The target is a helix-turn-helix transcriptional regulator from Aeromonas.

Target sequence: METQANTSPRFIRMKEVCRKTGLAKSSIYDRVNAKTFPQPIRIGDRAVAFVESEVDAWMADIMAASRPQAPAEQTAQRIHKPAAWHGGVCDE

Starting binder: PSPEARRDAREFTRFVNRLARRVDGGRFSRAKDQTLIWFIYDMYAELEADGIGVAREARRFRRLLRRIQ

Every structure here is a prediction, and every verdict on binding is computed from those structures rather than measured.

We begin with Asp8Gln, Arg18Phe and Phe39Met in the binder, and the variant ranks far lower than the starting design. The first two mutations remove salt bridges to the target's Lys25 and Asp30. On the binder's second helix, Phe39 lies against a hydrophobic patch formed by target Met14, Ile28, Tyr29, Val32 and Phe50. Methionine keeps Tyr29 and Val32 and reaches Pro40, but leaves the rest, and the binder shifts. Lost charge pairs and altered packing could both contribute.

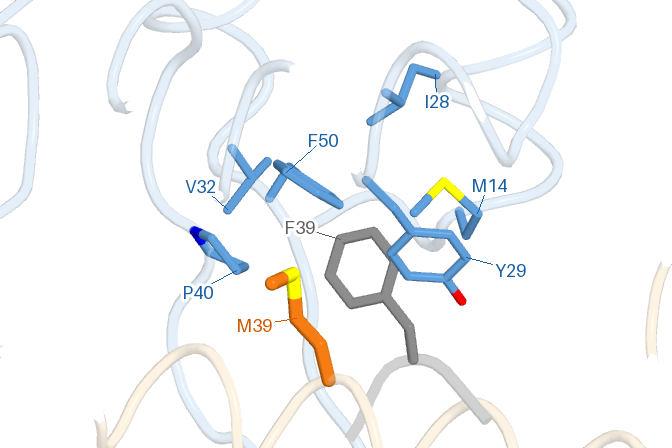
Phe39Met near target Met14, Ile28, Tyr29, Val32, Pro40 and Phe50, with the old side chain gray, the new one orange and target residues blue. Here and below, any dashes link polar atoms that lie close in one sampled model; the description keeps to bonds found in a majority of the models.

Next come Phe15Asp, Leu36Asp and Tyr41Trp, which together underperform badly in silico. No reliable complex emerges. Binder Phe15, on the first helix, and Leu36, on the second, both rest on the target's Tyr29. Aspartates there would be costly to strip of water, although the larger ring beside target Arg46 may also matter.

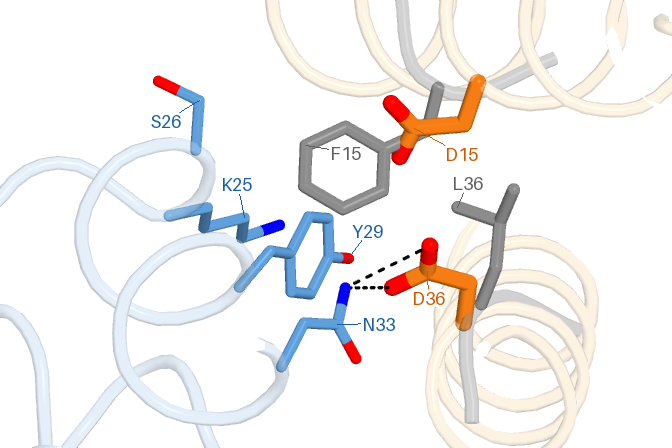
Phe15Asp and Leu36Asp with target Lys25, Ser26, Tyr29 and Asn33.

With Glu11Asp, Lys32Phe and Phe39Asn, we get a much poorer predicted binder. Its placement is uncertain, so we reason from the starting contacts. Asparagine would put a polar amide into the hydrophobic patch, and aspartate shortens the side chain that pairs with target Lys25. The original Lys32 only grazes target Asn33.

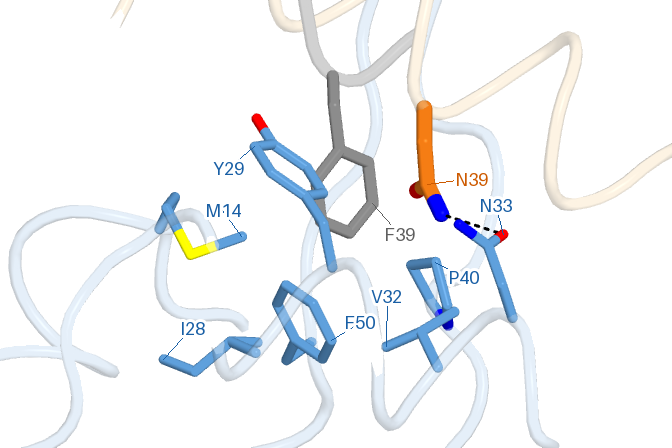
Phe39Asn with target Met14, Ile28, Tyr29, Val32 and Phe50.

The combination of Arg18Glu, Phe39Leu and Asp42Glu ranks lower. Reversing the charge at binder position 18 ends its contacts with target Tyr29 and Asp30, though the binder's Arg14 picks up Asp30 as the pose moves. Leucine covers less of the patch, holding Tyr29 and Val32. Glu42 preserves the salt bridge to target Arg13, so the other two mutations look the likelier causes.

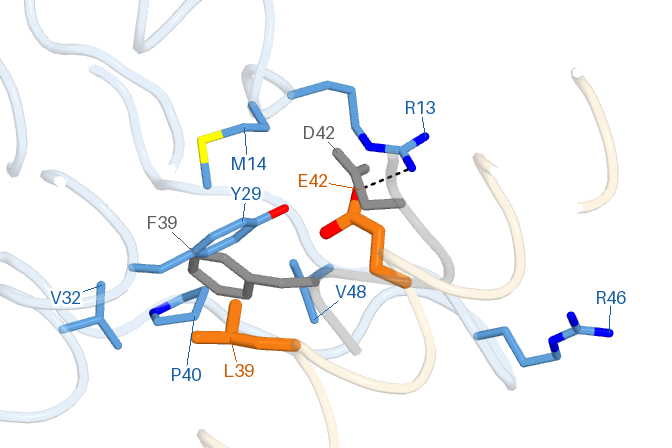
Phe39Leu and Asp42Glu with target Arg13, Met14, Tyr29, Val32 and Val48.

This round brings Phe15Val, Thr35Val and Asp50Gln, and the result underperforms by a wide margin in silico. Binder Phe15 spans the target's Lys25, Ser26 and Tyr29, while valine reaches only Tyr29. Position 35 moves from Tyr29 to target Pro40. Gln50 gives up the salt bridge to target Lys15, and binder Glu11 loses its own to Lys25. These losses arrive together, so we cannot apportion the blame.

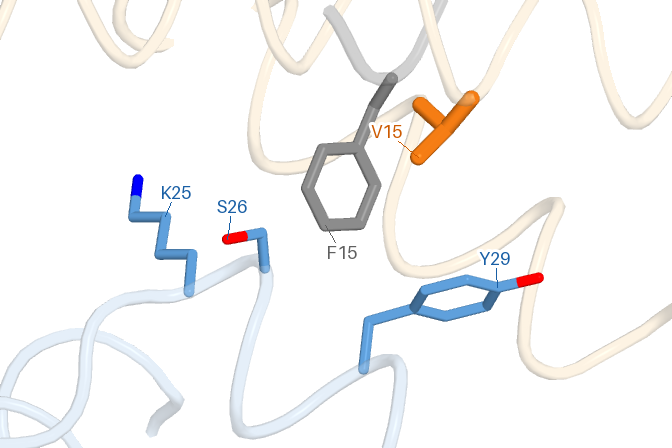
Phe15Val with target Lys25, Ser26 and Tyr29.

Now take Glu11Gln, Tyr41Ser and Met43Ile. The variant ranks far lower. Neutral Gln11 cannot form the salt bridge with target Lys25 and merely brushes that region. Ile43 stays on Lys25 but misses target Met14, which the longer methionine reaches. Ser41 still meets target Arg46, with less surface to offer. A generally thinner interface is a plausible explanation.

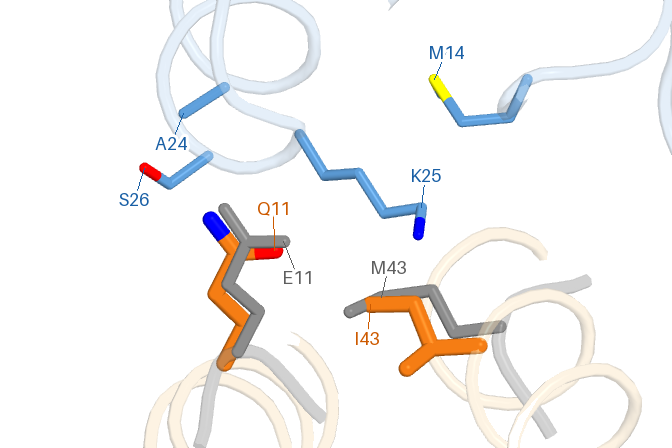
Glu11Gln and Met43Ile with target Met14, Ala24, Lys25 and Ser26.

Glu11Gln returns alongside Phe15Tyr and Glu46Tyr, giving a far poorer predicted binder. The model finds no dependable arrangement. Two negative charges have gone from near the target's Lys25, Arg13 and Lys15, and the ring at binder position 15 now has a hydroxyl to accommodate. Either could be unfavorable.

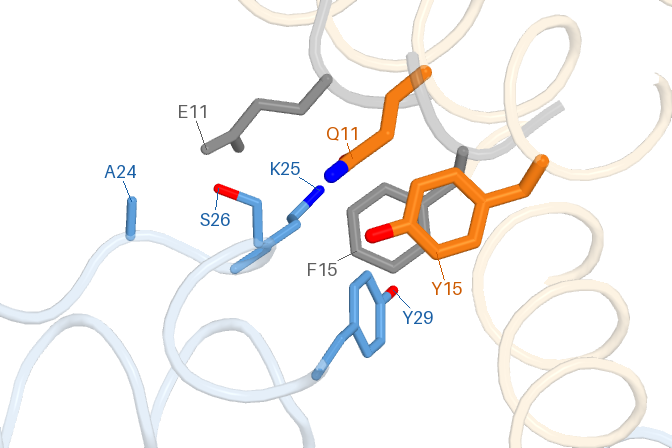
Phe15Tyr and Glu11Gln with target Ala24, Lys25, Ser26 and Tyr29.

Then we have Lys32Ala, Leu36Gly and Tyr41Leu, a set that outperforms the starting design in silico. All three shrink side chains on the second helix. Ala32 and Gly36 only skim target Tyr29, while Leu41 keeps the contact with Arg46. Elsewhere, binder Phe39 gains target Pro40 and Val48, and Asp42 gains Ala47, although Asp8 loses its salt bridge to Lys25. Less bulk may let the helix settle toward the target's strand residues. We carry all three mutations forward as the working design.

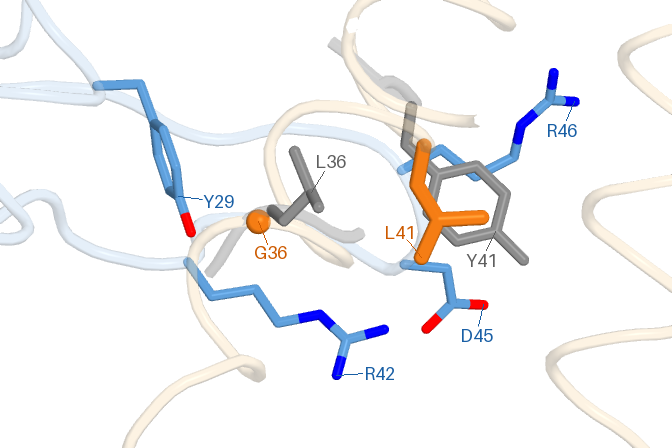
Tyr41Leu and Leu36Gly with target Tyr29, Arg42, Asp45 and Arg46.

On that background, Trp38Ile, Leu41Tyr and Asp42Val rank far lower. The complex cannot be placed with confidence. In the working design, Asp42 pairs with target Arg13 and hydrogen-bonds to the backbone of Val48, and a valine side chain can do neither. The binder also loses the broad Trp38 ring that lies against target Arg42 and Val48.

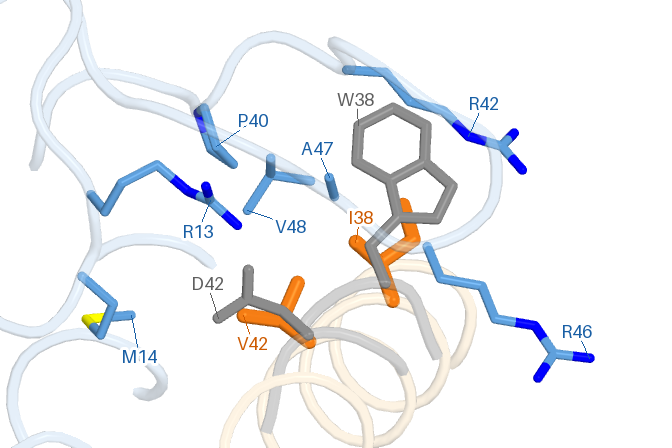
Asp42Val and Trp38Ile with target Arg13, Arg42, Ala47 and Val48.

Arg14Ile, Phe15Pro and Phe39Ile make a better predicted binder than the working design. Where binder Arg14 has no lasting contact, isoleucine rests on target Ser26. Pro15 retains only Tyr29. Ile39 sits against target Met14, Tyr29, Val32 and Pro40, while binder Thr35 gains Val32 and Ile40 gains Tyr29. Proline usually strains a helix, but here replacing two rings may allow a closer fit around Tyr29. No single mutation can take the credit, and all three join the working design.

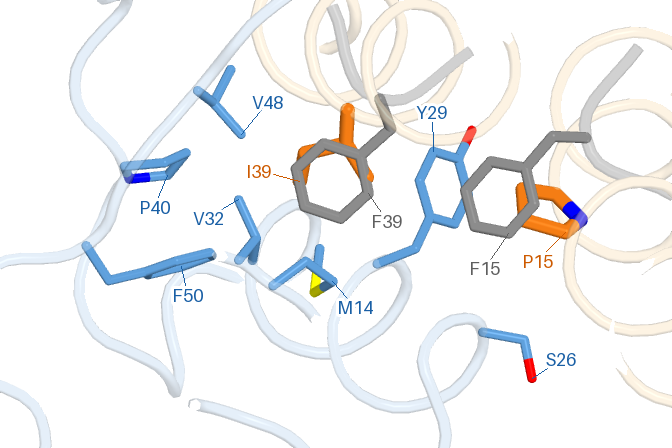
Phe39Ile and Phe15Pro with target Met14, Ser26, Tyr29, Val32 and Pro40.

We turn to Glu11Arg, Leu41Val and Asp42Val, which underperform heavily in silico. Once more a variant carrying Val42 has no trustworthy pose, consistent with a need for the acid that meets target Arg13. That mutation is never tested alone, however. Here Arg11 also brings positive charge near target Lys25, and Val41 offers less reach toward Arg46.

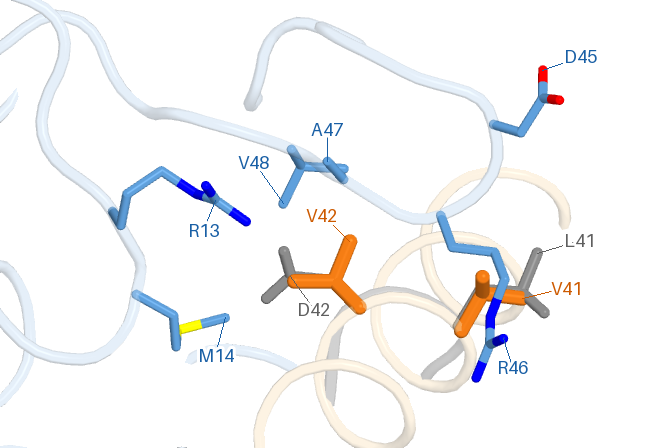
Asp42Val and Leu41Val, overlaid on the earlier design's pose, with target Arg13, Arg46, Ala47 and Val48.

After Phe12Tyr, Gly36Leu and Ala45Glu, the design ranks much lower. Yet each new side chain adds interactions. Tyr12 hydrogen-bonds to the backbone of target Lys25, Leu36 presses on Tyr29 and Asn33, and Glu45 pairs with Arg46. Meanwhile, binder Ile14 leaves target Ser26, Thr35 leaves Val32 and Ile39 leaves Met14, and binder Arg62 comes close to the like-charged Arg46. Added bulk may be prying the existing fit apart.

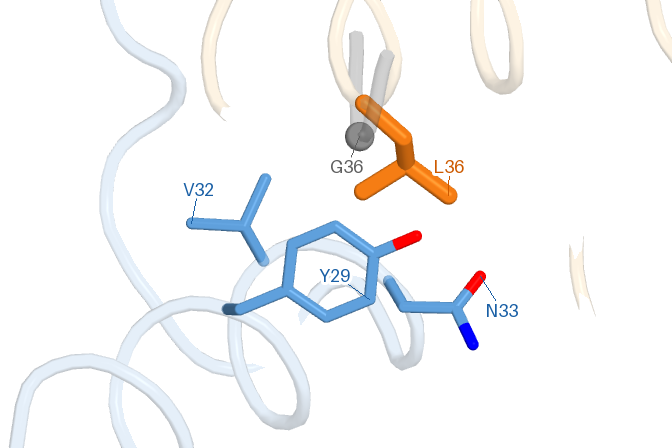
Gly36Leu with target Tyr29, Val32 and Asn33.

For Glu11Ser, Arg18Lys and Leu41Lys, the ranking is essentially unchanged. Lys18 reproduces arginine's packing on target Tyr29 and its salt bridge to Asp30, suggesting that either long, positive side chain serves. Ser11 contacts target Lys25, which the glutamate by now only grazes. Lys41 still lies along target Arg46, though near the positive Arg42. The working design stays as it is.

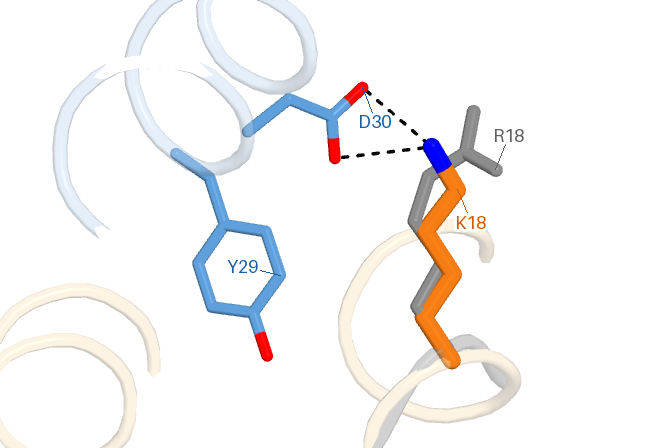
Arg18Lys with target Tyr29 and Asp30.

The next round combines Pro15Leu, Ile39Phe and Ala45Ser, yielding a considerably poorer predicted binder. The restored Phe39 reaches target Ile28 and Phe50 but gives up Val32 and Pro40. Leu15 takes up target Ser26 as binder Ile14 loses it, and Ser45 scarcely meets Arg46. Phenylalanine serves in earlier working designs, so its suitability probably depends on its neighbors. The contacts alone do not explain so large a drop.

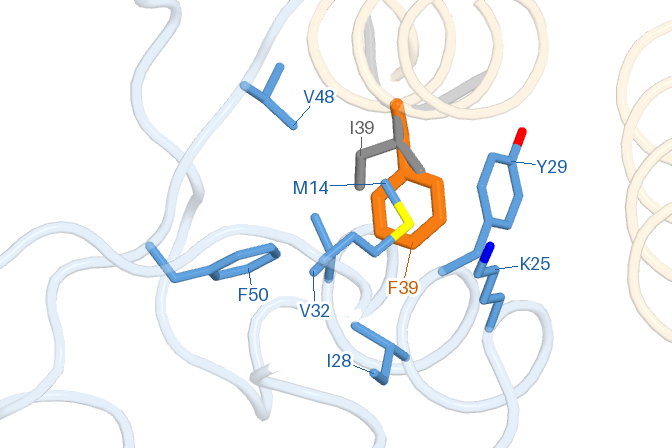
Ile39Phe with target Met14, Lys25, Ile28, Tyr29, Val32 and Phe50.

Pro15Ala, Tyr44Asp and Arg62Val perform about as well as the working design in silico. Ala15 holds the contact with target Tyr29, so proline itself seems dispensable. Asp44 exchanges packing on target Arg46 for a salt bridge, while binder Arg66 approaches that same positive residue. Position 62, on the third helix, has no stable contact either way. None of these mutations is kept.

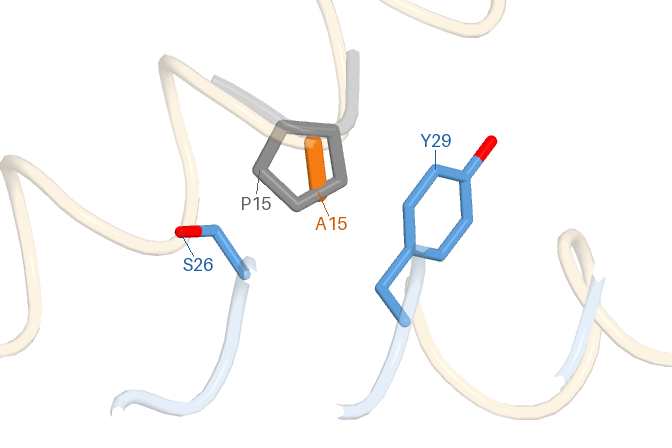
Pro15Ala with target Ser26 and Tyr29.

With Glu11Asp, Pro15Arg and Ile39Ser, the variant ranks far lower. Arg15 gains a salt bridge to target Asp30 and a hydrogen bond to the backbone of Ser26, while Asp11 makes only glancing contact. Ser39 keeps Tyr29 but lets go of target Met14, Val32 and Pro40, and binder Ile14 and Ile40 lose their packing too. The new polar contacts apparently cannot make up for the hydrophobic ones.

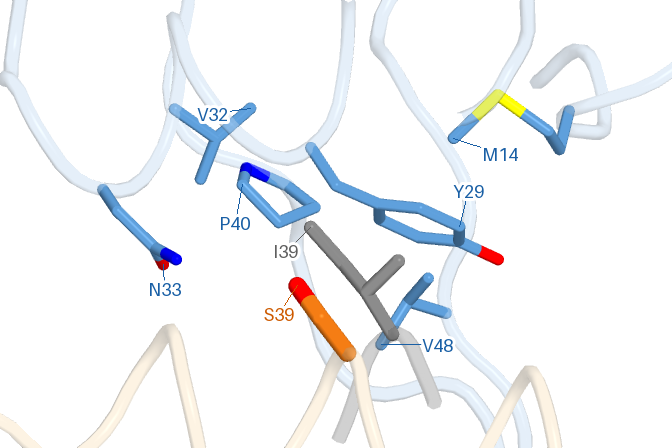
Ile39Ser with target Met14, Tyr29, Val32 and Pro40.

The best design overall therefore carries Arg14Ile, Phe15Pro, Lys32Ala, Leu36Gly, Phe39Ile and Tyr41Leu. It far outperforms the starting design in silico, and its interface is predicted with confidence.

Final binder: PSPEARRDAREFTIPVNRLARRVDGGRFSRAADQTGIWIILDMYAELEADGIGVAREARRFRRLLRRIQ

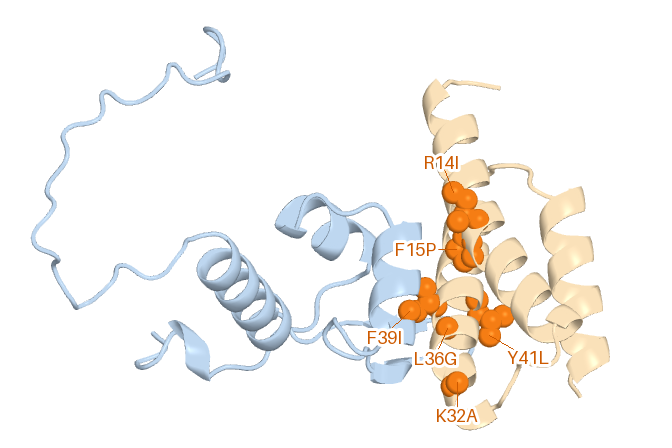
The whole final complex, with the target pale blue, the binder pale orange and side chains that differ from the start as orange spheres.

So what does this target want? Bearing in mind that mutations always came in groups, the predictions favor a compact hydrophobic center. That means isoleucine at binder position 39, against target Met14, Tyr29, Val32 and Pro40, supported by the binder's Ile14, Thr35 and Ile40. In this setting they favor little bulk beside Tyr29, with proline or alanine at binder position 15 and glycine at 36.

Around that center, they favor complementary charges: arginine or lysine at binder position 18 for target Asp30, aspartate at 42 for Arg13 and the Val48 backbone, and the glutamates at 46 and 48 for Lys25 and Arg46. Binder Trp38 covers target Arg42, while Leu41, Tyr44 and Ala45 lie against Arg46.

The predictions argue against small polar residues at binder position 39, removing the charge at 42, losing the positive charge at 18, and adding bulk around target Tyr29. An extra salt bridge is not expected to help if it costs the central packing.